# Minibinder design against a Brucellaceae Sel1 repeat-containing protein

Target sequence: MVQSQSLLQRDKPATQDRILLELGLKYAIGRDCEIDVVEAHKWLNIAAIRGNQKAARMRNQVAATMSKSELAAALRGARDWMNAH

Starting binder sequence: SIEEISKQAKEYVDAAEKREASEEAVKEFKDGIAKHEKSKKKLEKEDTPEARKVVAQLGVAIVNLEDEIADAEAEIAQ

A model of the two together, with the target as the first chain:
């Protein structure tokens, strides 16, 4: 199995953290998609857990509009993603 | 030297212009936040899924503008 510098650079923590924030923002704003608060919360929460304070503040804004079932789904999705990566 | 004095004067004017631009940006960002908060408050009175999605969108936009203000204010303080 061969690892290359380009593959590692695409998965570097700083680049991955920026992508997580951007993905959460995409779903929260509805950029090129319909607004999806569950997906938005999931990705913003993952970014927040990794230390992104802006993501944490955005996550809290999205969470304030969510039902209990929506929040549970977002938390499950974040946990599943973090366990798999 | 005259050249050193002239360079220092240019740098002072350039810094002042950068500070003024940042101050104008902060004003525009604060105006945007005020507009979003007004819309958000109005929409929070509506009890529809569509309104709740826009409230979430506006809340995230406000956080983004707050972050941009913090960046601009840090630049002003330099």
């Amino acid at each position: 199995m061969v690892q290359s510098q380009s593959l590692l650079q695409r998965d570097k923590p700083a680049t991955q953290d920026r992508i997580l924030l951007e993905l959460g923002l995409k779903y929260a704003i509805g950029r090129d998609c319909e607004i999806d608060v569950v997906e938005a919360h999931k990705w913003l929460n993952i970014a927040a857990i990794r230390g992104n304070q802006k993501a944490a503040r955005m996550r809290n804004q999205v969470a304030a509009t969510m039902s209990k079932s929506e929040l549970a789904a977002a938390l499950r999705g974040a946990r599943d993603w973090m366990n798999a990566h | 030297s005259i050249e050193e004095i002239s360079k220092q004067a240019k740098e002072y004017v350039d810094a002042a212009e950068k500070r003024e631009a940042s101050e104008e940006a902060v004003k525009e960002f604060k105006d945007g936040i005020a507009k979003h908060e007004k819309s958000k408050k109005k929409l929070e009175k509506e009890d529809t899924p569509e309104a709740r999605k826009v409230v979430a969108q506006l809340g995230v936009a406000i956080v983004n503008l707050e972050d941009e203000i913090a960046d601009a204010e840090a630049e002003i303080a330099q």

All structures and outcomes here come from computation, and none has been measured by experiment.

## 1. N64L

Applied to the starting design, N64L is predicted to favor binding. In helix 3 of the binder, N64 hydrogen-bonds to target K54 and rests against target M58. Leucine gives up the hydrogen bond, keeps the M58 contact and also reaches target L25. In this background, covering more nonpolar surface seems to outweigh the lost polar interaction. The variant becomes the incumbent, the best design so far.

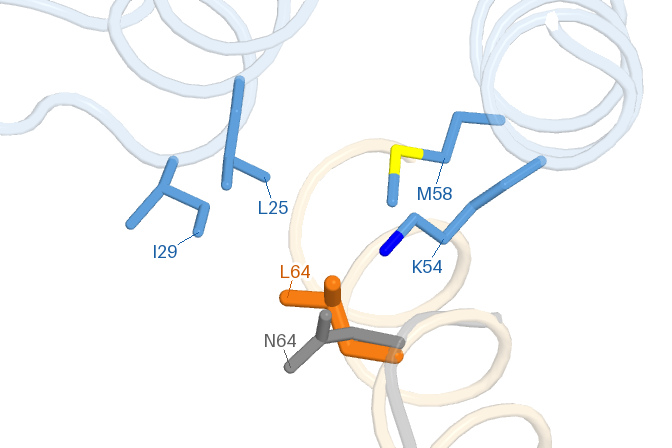
N64L near target L25, I29, K54 and M58, with the old side chain in gray, the new one in orange and target residues in blue. Only one of the repeated predictions is pictured each time, with dashes for its possible hydrogen bonds; only those that persist from model to model count as bonds in the text.

## 2. D14E

If you make D14E in this binder, predicted binding to the target stays put. The replacement lengthens an acidic side chain in helix 1, but neither version holds a lasting contact with the target, which may be why it matters so little. The incumbent keeps D14.

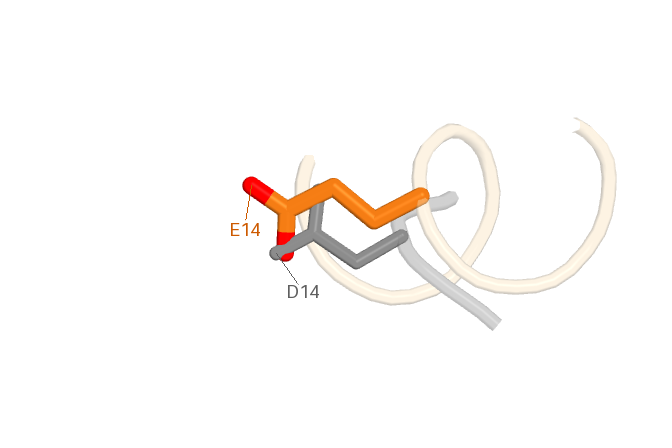
D14E, with no target residue near enough to be drawn.

## 3. R52G+V55D+Q57R

The R52G+V55D+Q57R variant, set against the incumbent, is predicted to be a weaker binder. All three replacements lie in helix 3. Position 52 only grazes target T65 before and after, and D55 lies against T65 as the valine does. R57 on the binder preserves the glutamine's hydrogen bond to the backbone of target I29 and its contacts with target I29 and I35.

Binder D14 and E17 even gain salt bridges to target R31, and binder V60 reaches I29, so the contacts do not explain the decline. Glycine may destabilize the helix, or aspartate may be costly to bury, but no replacement can be singled out. The set is dropped.

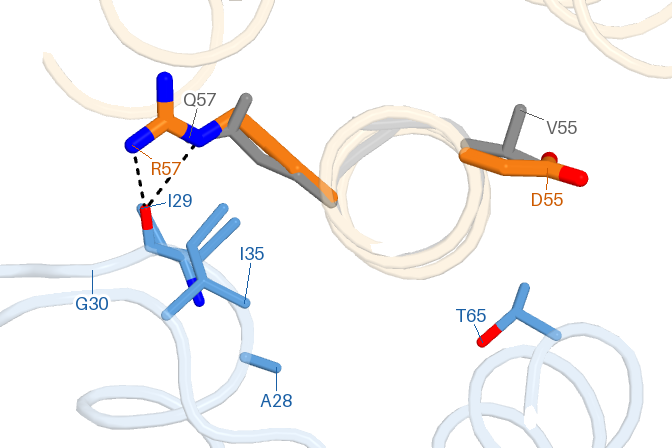
Q57R and V55D beside target A28, I29, G30, I35 and T65.

## 4. L64P

The L64P mutant looks like a large step backward in predicted binding. Binder L64 nestles against target L25 and M58, whereas proline loses L25 and only brushes M58. Binder D67 also stops packing against target K54. Proline lacks the backbone NH needed for helical hydrogen bonding, so it probably distorts helix 3 as well as removing contact surface. L64 stays.

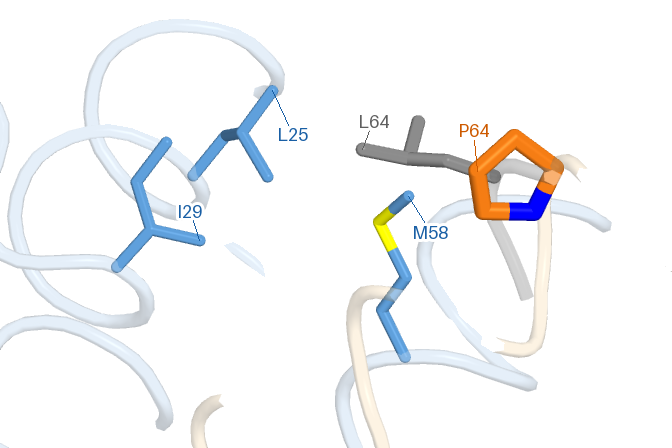
L64P with target L25, I29 and M58.

## 5. Q57N

The modeled complex suggests that Q57N, versus the incumbent, loosens binding to the target. Both amides hydrogen-bond from helix 3 to the backbone of target I29 and touch target I35. Asparagine, one methylene shorter, no longer packs against I29. The hydrogen bond alone therefore seems insufficient, and the length of the side chain appears to matter too. The incumbent retains Q57.

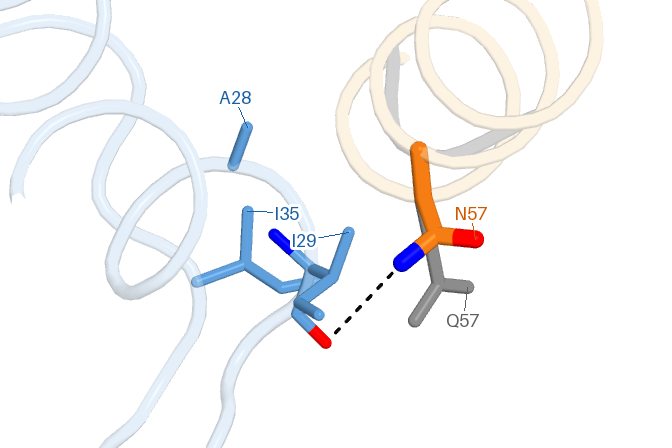
Q57N next to target A28, I29 and I35.

## 6. V60I

Applied to the incumbent, V60I is predicted to strongly disfavor binding. Binder V60, in helix 3, sits against target A28 and M58. Isoleucine keeps both and extends to target V62, so the contacts alone give no reason for the loss. One plausible reading is that valine already fills the space and the extra carbon crowds the interface. V60 is kept.

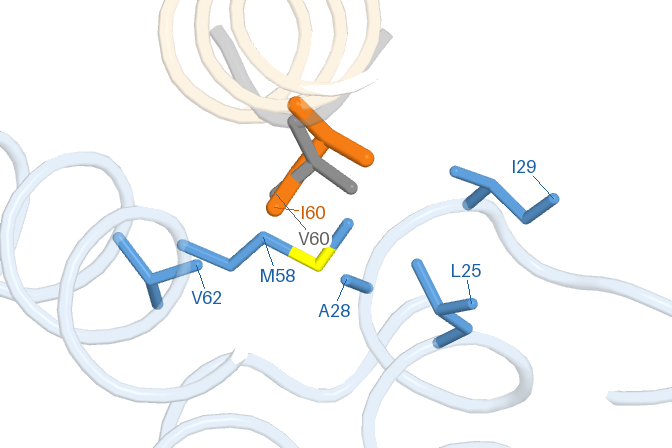
V60I among target L25, A28, I29, M58 and V62.

## 7. D14E+V63I+E66D

If you make D14E+V63I+E66D in this binder, predicted binding goes up by a large margin. In helix 3, V63 lies against target R57 and M58, and isoleucine adds target K54. Lysine and arginine have long aliphatic stems that can accommodate a nonpolar neighbor. Shortening binder E66 to aspartate breaks its salt bridge to target R57, while E14 in helix 1 comes into light contact with target R31.

Elsewhere, binder K10 meets target I29, binder E17 pairs with target R31, and binder R52 settles against target T65. V63I is an attractive explanation, since D14E alone is neutral in trial 2 and E66D removes an interaction, but it is never tested by itself. All three replacements pass into the new incumbent.

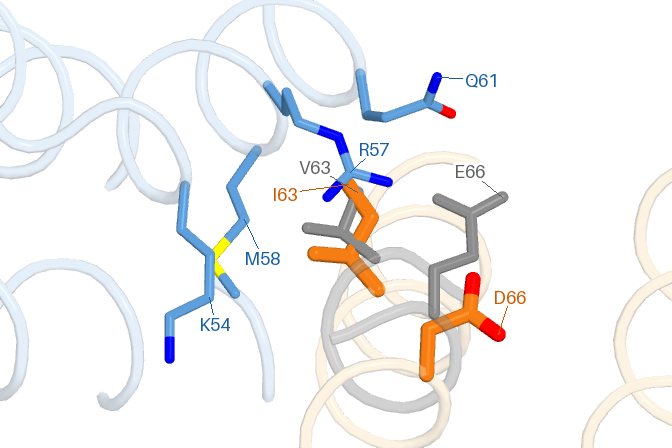
V63I and E66D facing target K54, R57, M58 and Q61.

## 8. Y12M+L64N+D66E

The Y12M+L64N+D66E variant, set against the incumbent, is predicted to be a stronger binder. Position 12 in helix 1 has no persistent target contact with either side chain. Binder L64, which by now packs against target L25, I29 and M58, reverts to an asparagine that only skims L25 and M58. Binder E66 restores the salt bridge to target R57. In helix 1, V13 gains contact with target I29 and E14 forms a salt bridge with target R31.

Given trial 1, the return to asparagine is surprising. The other replacements may outweigh a loss at position 64, or leucine's advantage may depend on its surroundings. The trial cannot separate these possibilities, and the whole set is carried forward.

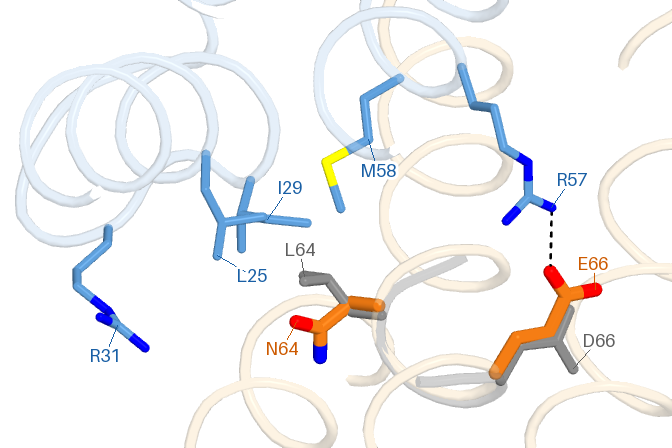
L64N and D66E with target L25, I29, R31, R57 and M58.

## 9. E14D

The E14D mutant looks like a wash for predicted binding. Both acids form a salt bridge from helix 1 to target R31, a loop residue whose flexible side chain can presumably adapt to either length. The incumbent keeps E14.

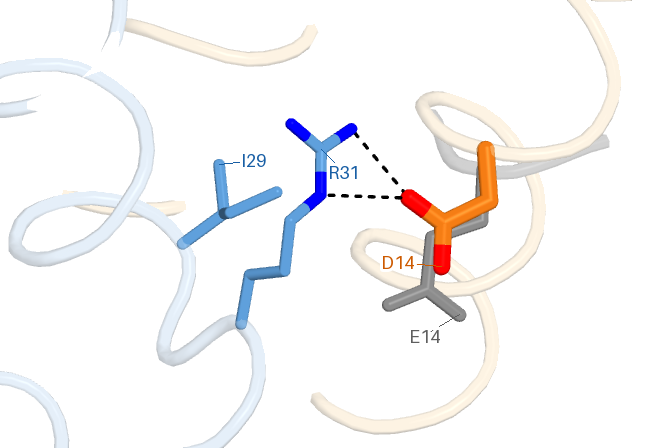
E14D near target I29 and R31.

## 10. S6L+R52N+G59Y

The modeled complex suggests that S6L+R52N+G59Y, versus the incumbent, greatly loosens binding. In helix 1, S6 grazes target I35, and leucine adds only a faint contact with target I29. In helix 3, position 52 remains at the fringe of target T65, while tyrosine presses against target Q61 where G59 hardly reaches it.

Binder N64 gains packing on target L25, but binder V55 and A56 both lose target T65, and the salt bridge from binder E14 to target R31 disappears. A bulky ring in place of glycine could wedge helix 3 away from the target, although the other replacements may share the blame. None is kept.

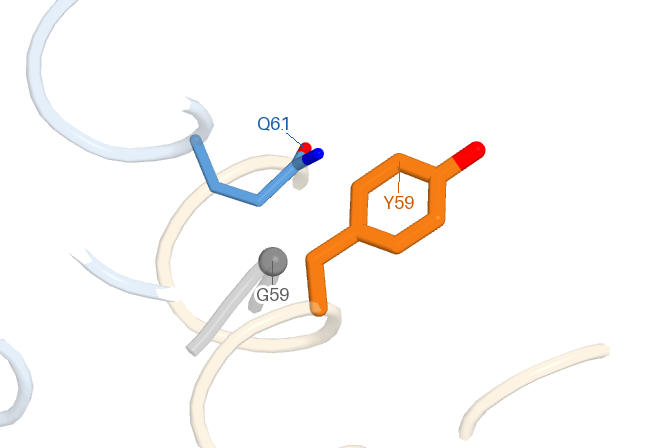
G59Y beside target Q61.

## 11. E14L

Applied to the incumbent, E14L is predicted to be binding-neutral. The salt bridge from binder E14 to target R31 gives way to leucine packing against the same arginine. Either that packing compensates or the bridge contributes little. With aspartate, glutamate and leucine all comparable, this helix 1 position appears permissive. E14 remains.

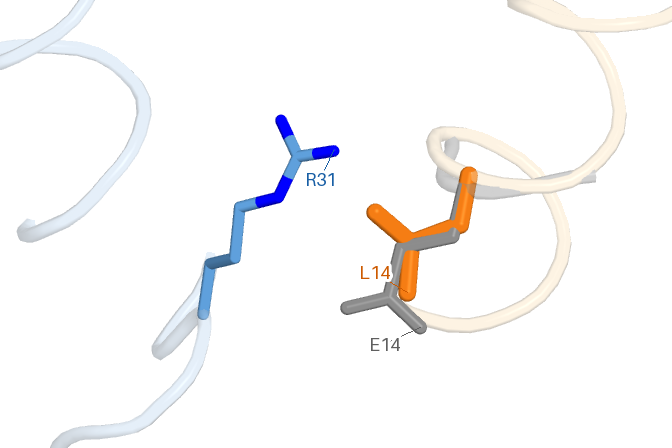
E14L against target R31.

## 12. Q57K

If you make Q57K in this binder, binding is expected to stay put. Like glutamine, lysine hydrogen-bonds to the backbone of target I29 and lies along target I29 and I35. Together with the asparagine result, this suggests that the position needs a hydrogen-bond donor on a sufficiently long stem and can tolerate a positive charge. The incumbent is unchanged.

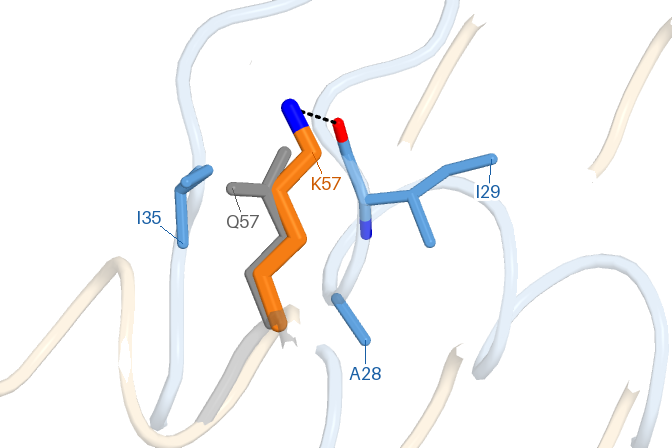
Q57K alongside target A28, I29 and I35.

## 13. V60T+I63F+E66G

The V60T+I63F+E66G variant, set against the incumbent, is predicted to be a far weaker binder. In the incumbent's helix 3, V60 contacts target A28 and M58, I63 contacts target K54, R57 and M58, and E66 pairs with target R57. The variant cannot be placed reliably on the target, so its own contacts are unknown.

Threonine brings a hydroxyl to a nonpolar site, phenylalanine adds considerable bulk, and glycine removes a charge while weakening the helix. Any of these could contribute, and the set is discarded.

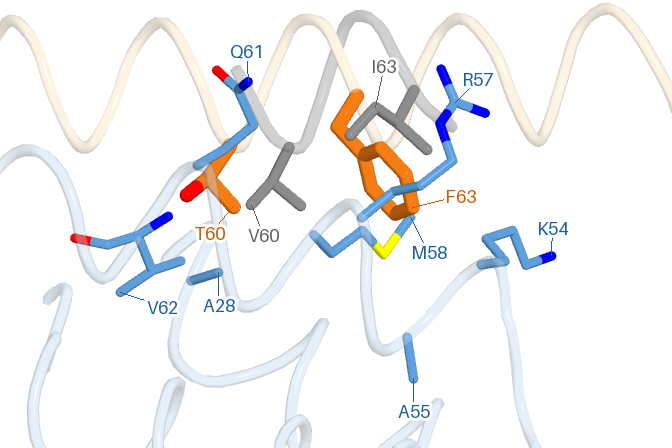
V60T and I63F, with the variant laid onto the earlier design's pose, near target A28, K54, A55, R57, M58, Q61 and V62.

## 14. E14D+E17R+E66Q

The E14D+E17R+E66Q mutant looks like a wash in the predictions. Binder D14 preserves the salt bridge to target R31. Its helix 1 neighbor at position 17 trades a bridge with R31 for one with target E22, leaving its new positive charge close to R31. In helix 3, Q66 loses the bridge to target R57 and retains only a glancing contact. Binder K10 gains contact with target G30.

Gains and losses may cancel, or these salt bridges may each be worth little. The incumbent stays as it is.

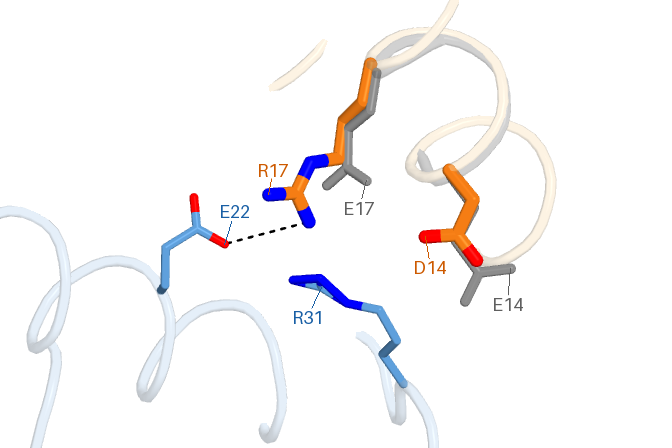
E17R and E14D with target E22 and R31.

## 15. A56Q

The modeled complex suggests that A56Q, versus the incumbent, loosens binding. Binder A56 in helix 3 rests on target T65. Glutamine keeps that contact, reaches target V37 and V62, and hydrogen-bonds to the backbone of target A28. These additions do not account for the decline, but fitting a larger, polar side chain among nonpolar residues may cost more than it returns. A56 is retained.

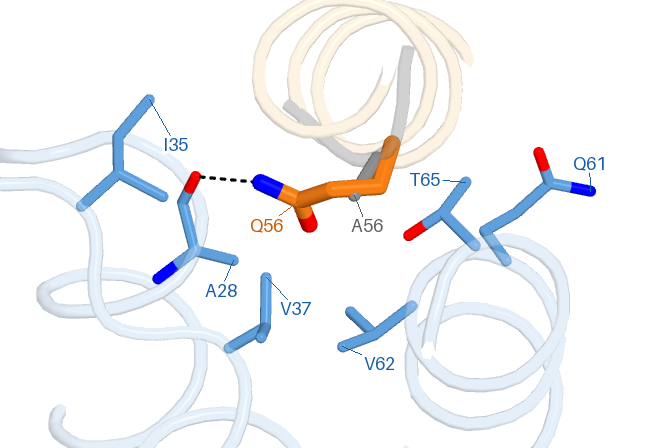
A56Q surrounded by target A28, I35, V37, Q61, V62 and T65.

## 16. T48S

Applied to the incumbent, T48S is predicted to be binding-neutral. Position 48 lies in a binder loop and has no sustained target contact as either threonine or serine, so losing a methyl group probably leaves the interface undisturbed. T48 stays.

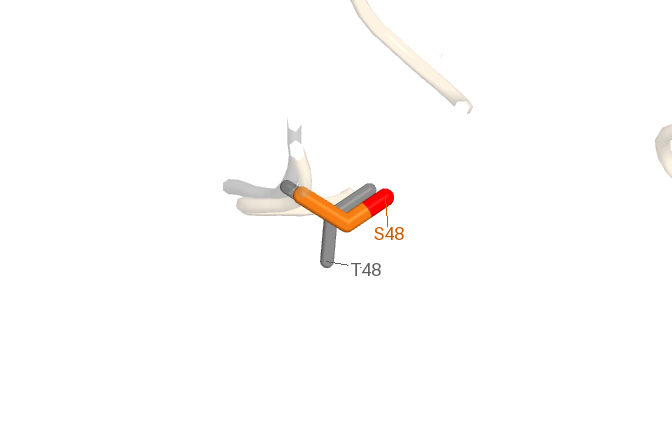
T48S, with no target residue within drawing range.

## Final design

The best design overall is the one from trial 8, which is predicted to bind far better than the start and has a confidently modeled interface. Positions 64 and 66 have returned to their original residues, so the net change is Y12M+D14E+V63I.

Final binder sequence: SIEEISKQAKEMVEAAEKREASEEAVKEFKDGIAKHEKSKKKLEKEDTPEARKVVAQLGVAIINLEDEIADAEAEIAQ

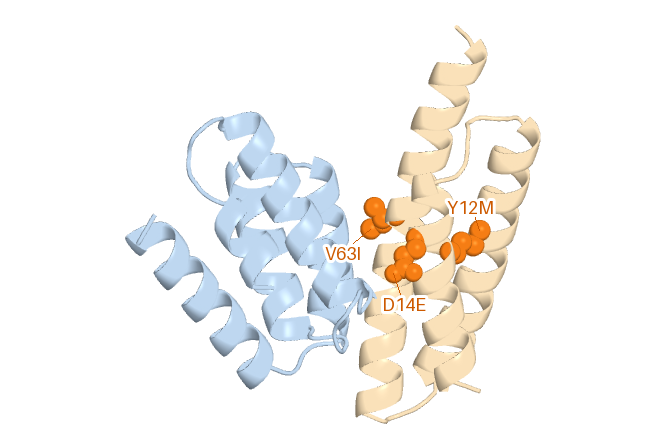
The whole final complex, with the target in pale blue, the binder in pale orange and the side chains that differ from the start as orange spheres.

## What this target wants from a binder

The predictions favor an intact helix 3 with closely fitted nonpolar side chains. Valine at binder position 60 suits target A28 and M58, and alanine at 56 sits with V55 against target T65. Isoleucine at 63, lying across target K54, R57 and M58, belongs to the best designs, though its individual contribution is unproven. Binder position 57 favors a long donor, glutamine or lysine, that bonds to the backbone of target I29 while covering I29 and I35. Binder K53 also contacts I35. Position 64 accepts leucine or asparagine, with leucine ahead in the only isolated comparison.

Around this core, binder V13 touches target I29, and acidic residues meet the target's basic ones: E14 and E17 pair with R31, E66 with R57, and D67 with K54. Positions 14, 17 and 66 appear fairly tolerant of change, while 67 is untested.

The predictions argue against proline at binder position 64, a shorter amide at 57, isoleucine at 60 and glutamine at 56. Glycine replacements in helix 3, aspartate at 55, threonine at 60 and aromatic rings at 59 or 63 are also suspect, but appear only in combinations. At the center of this interface, a close fit seems to matter more than additional contacts.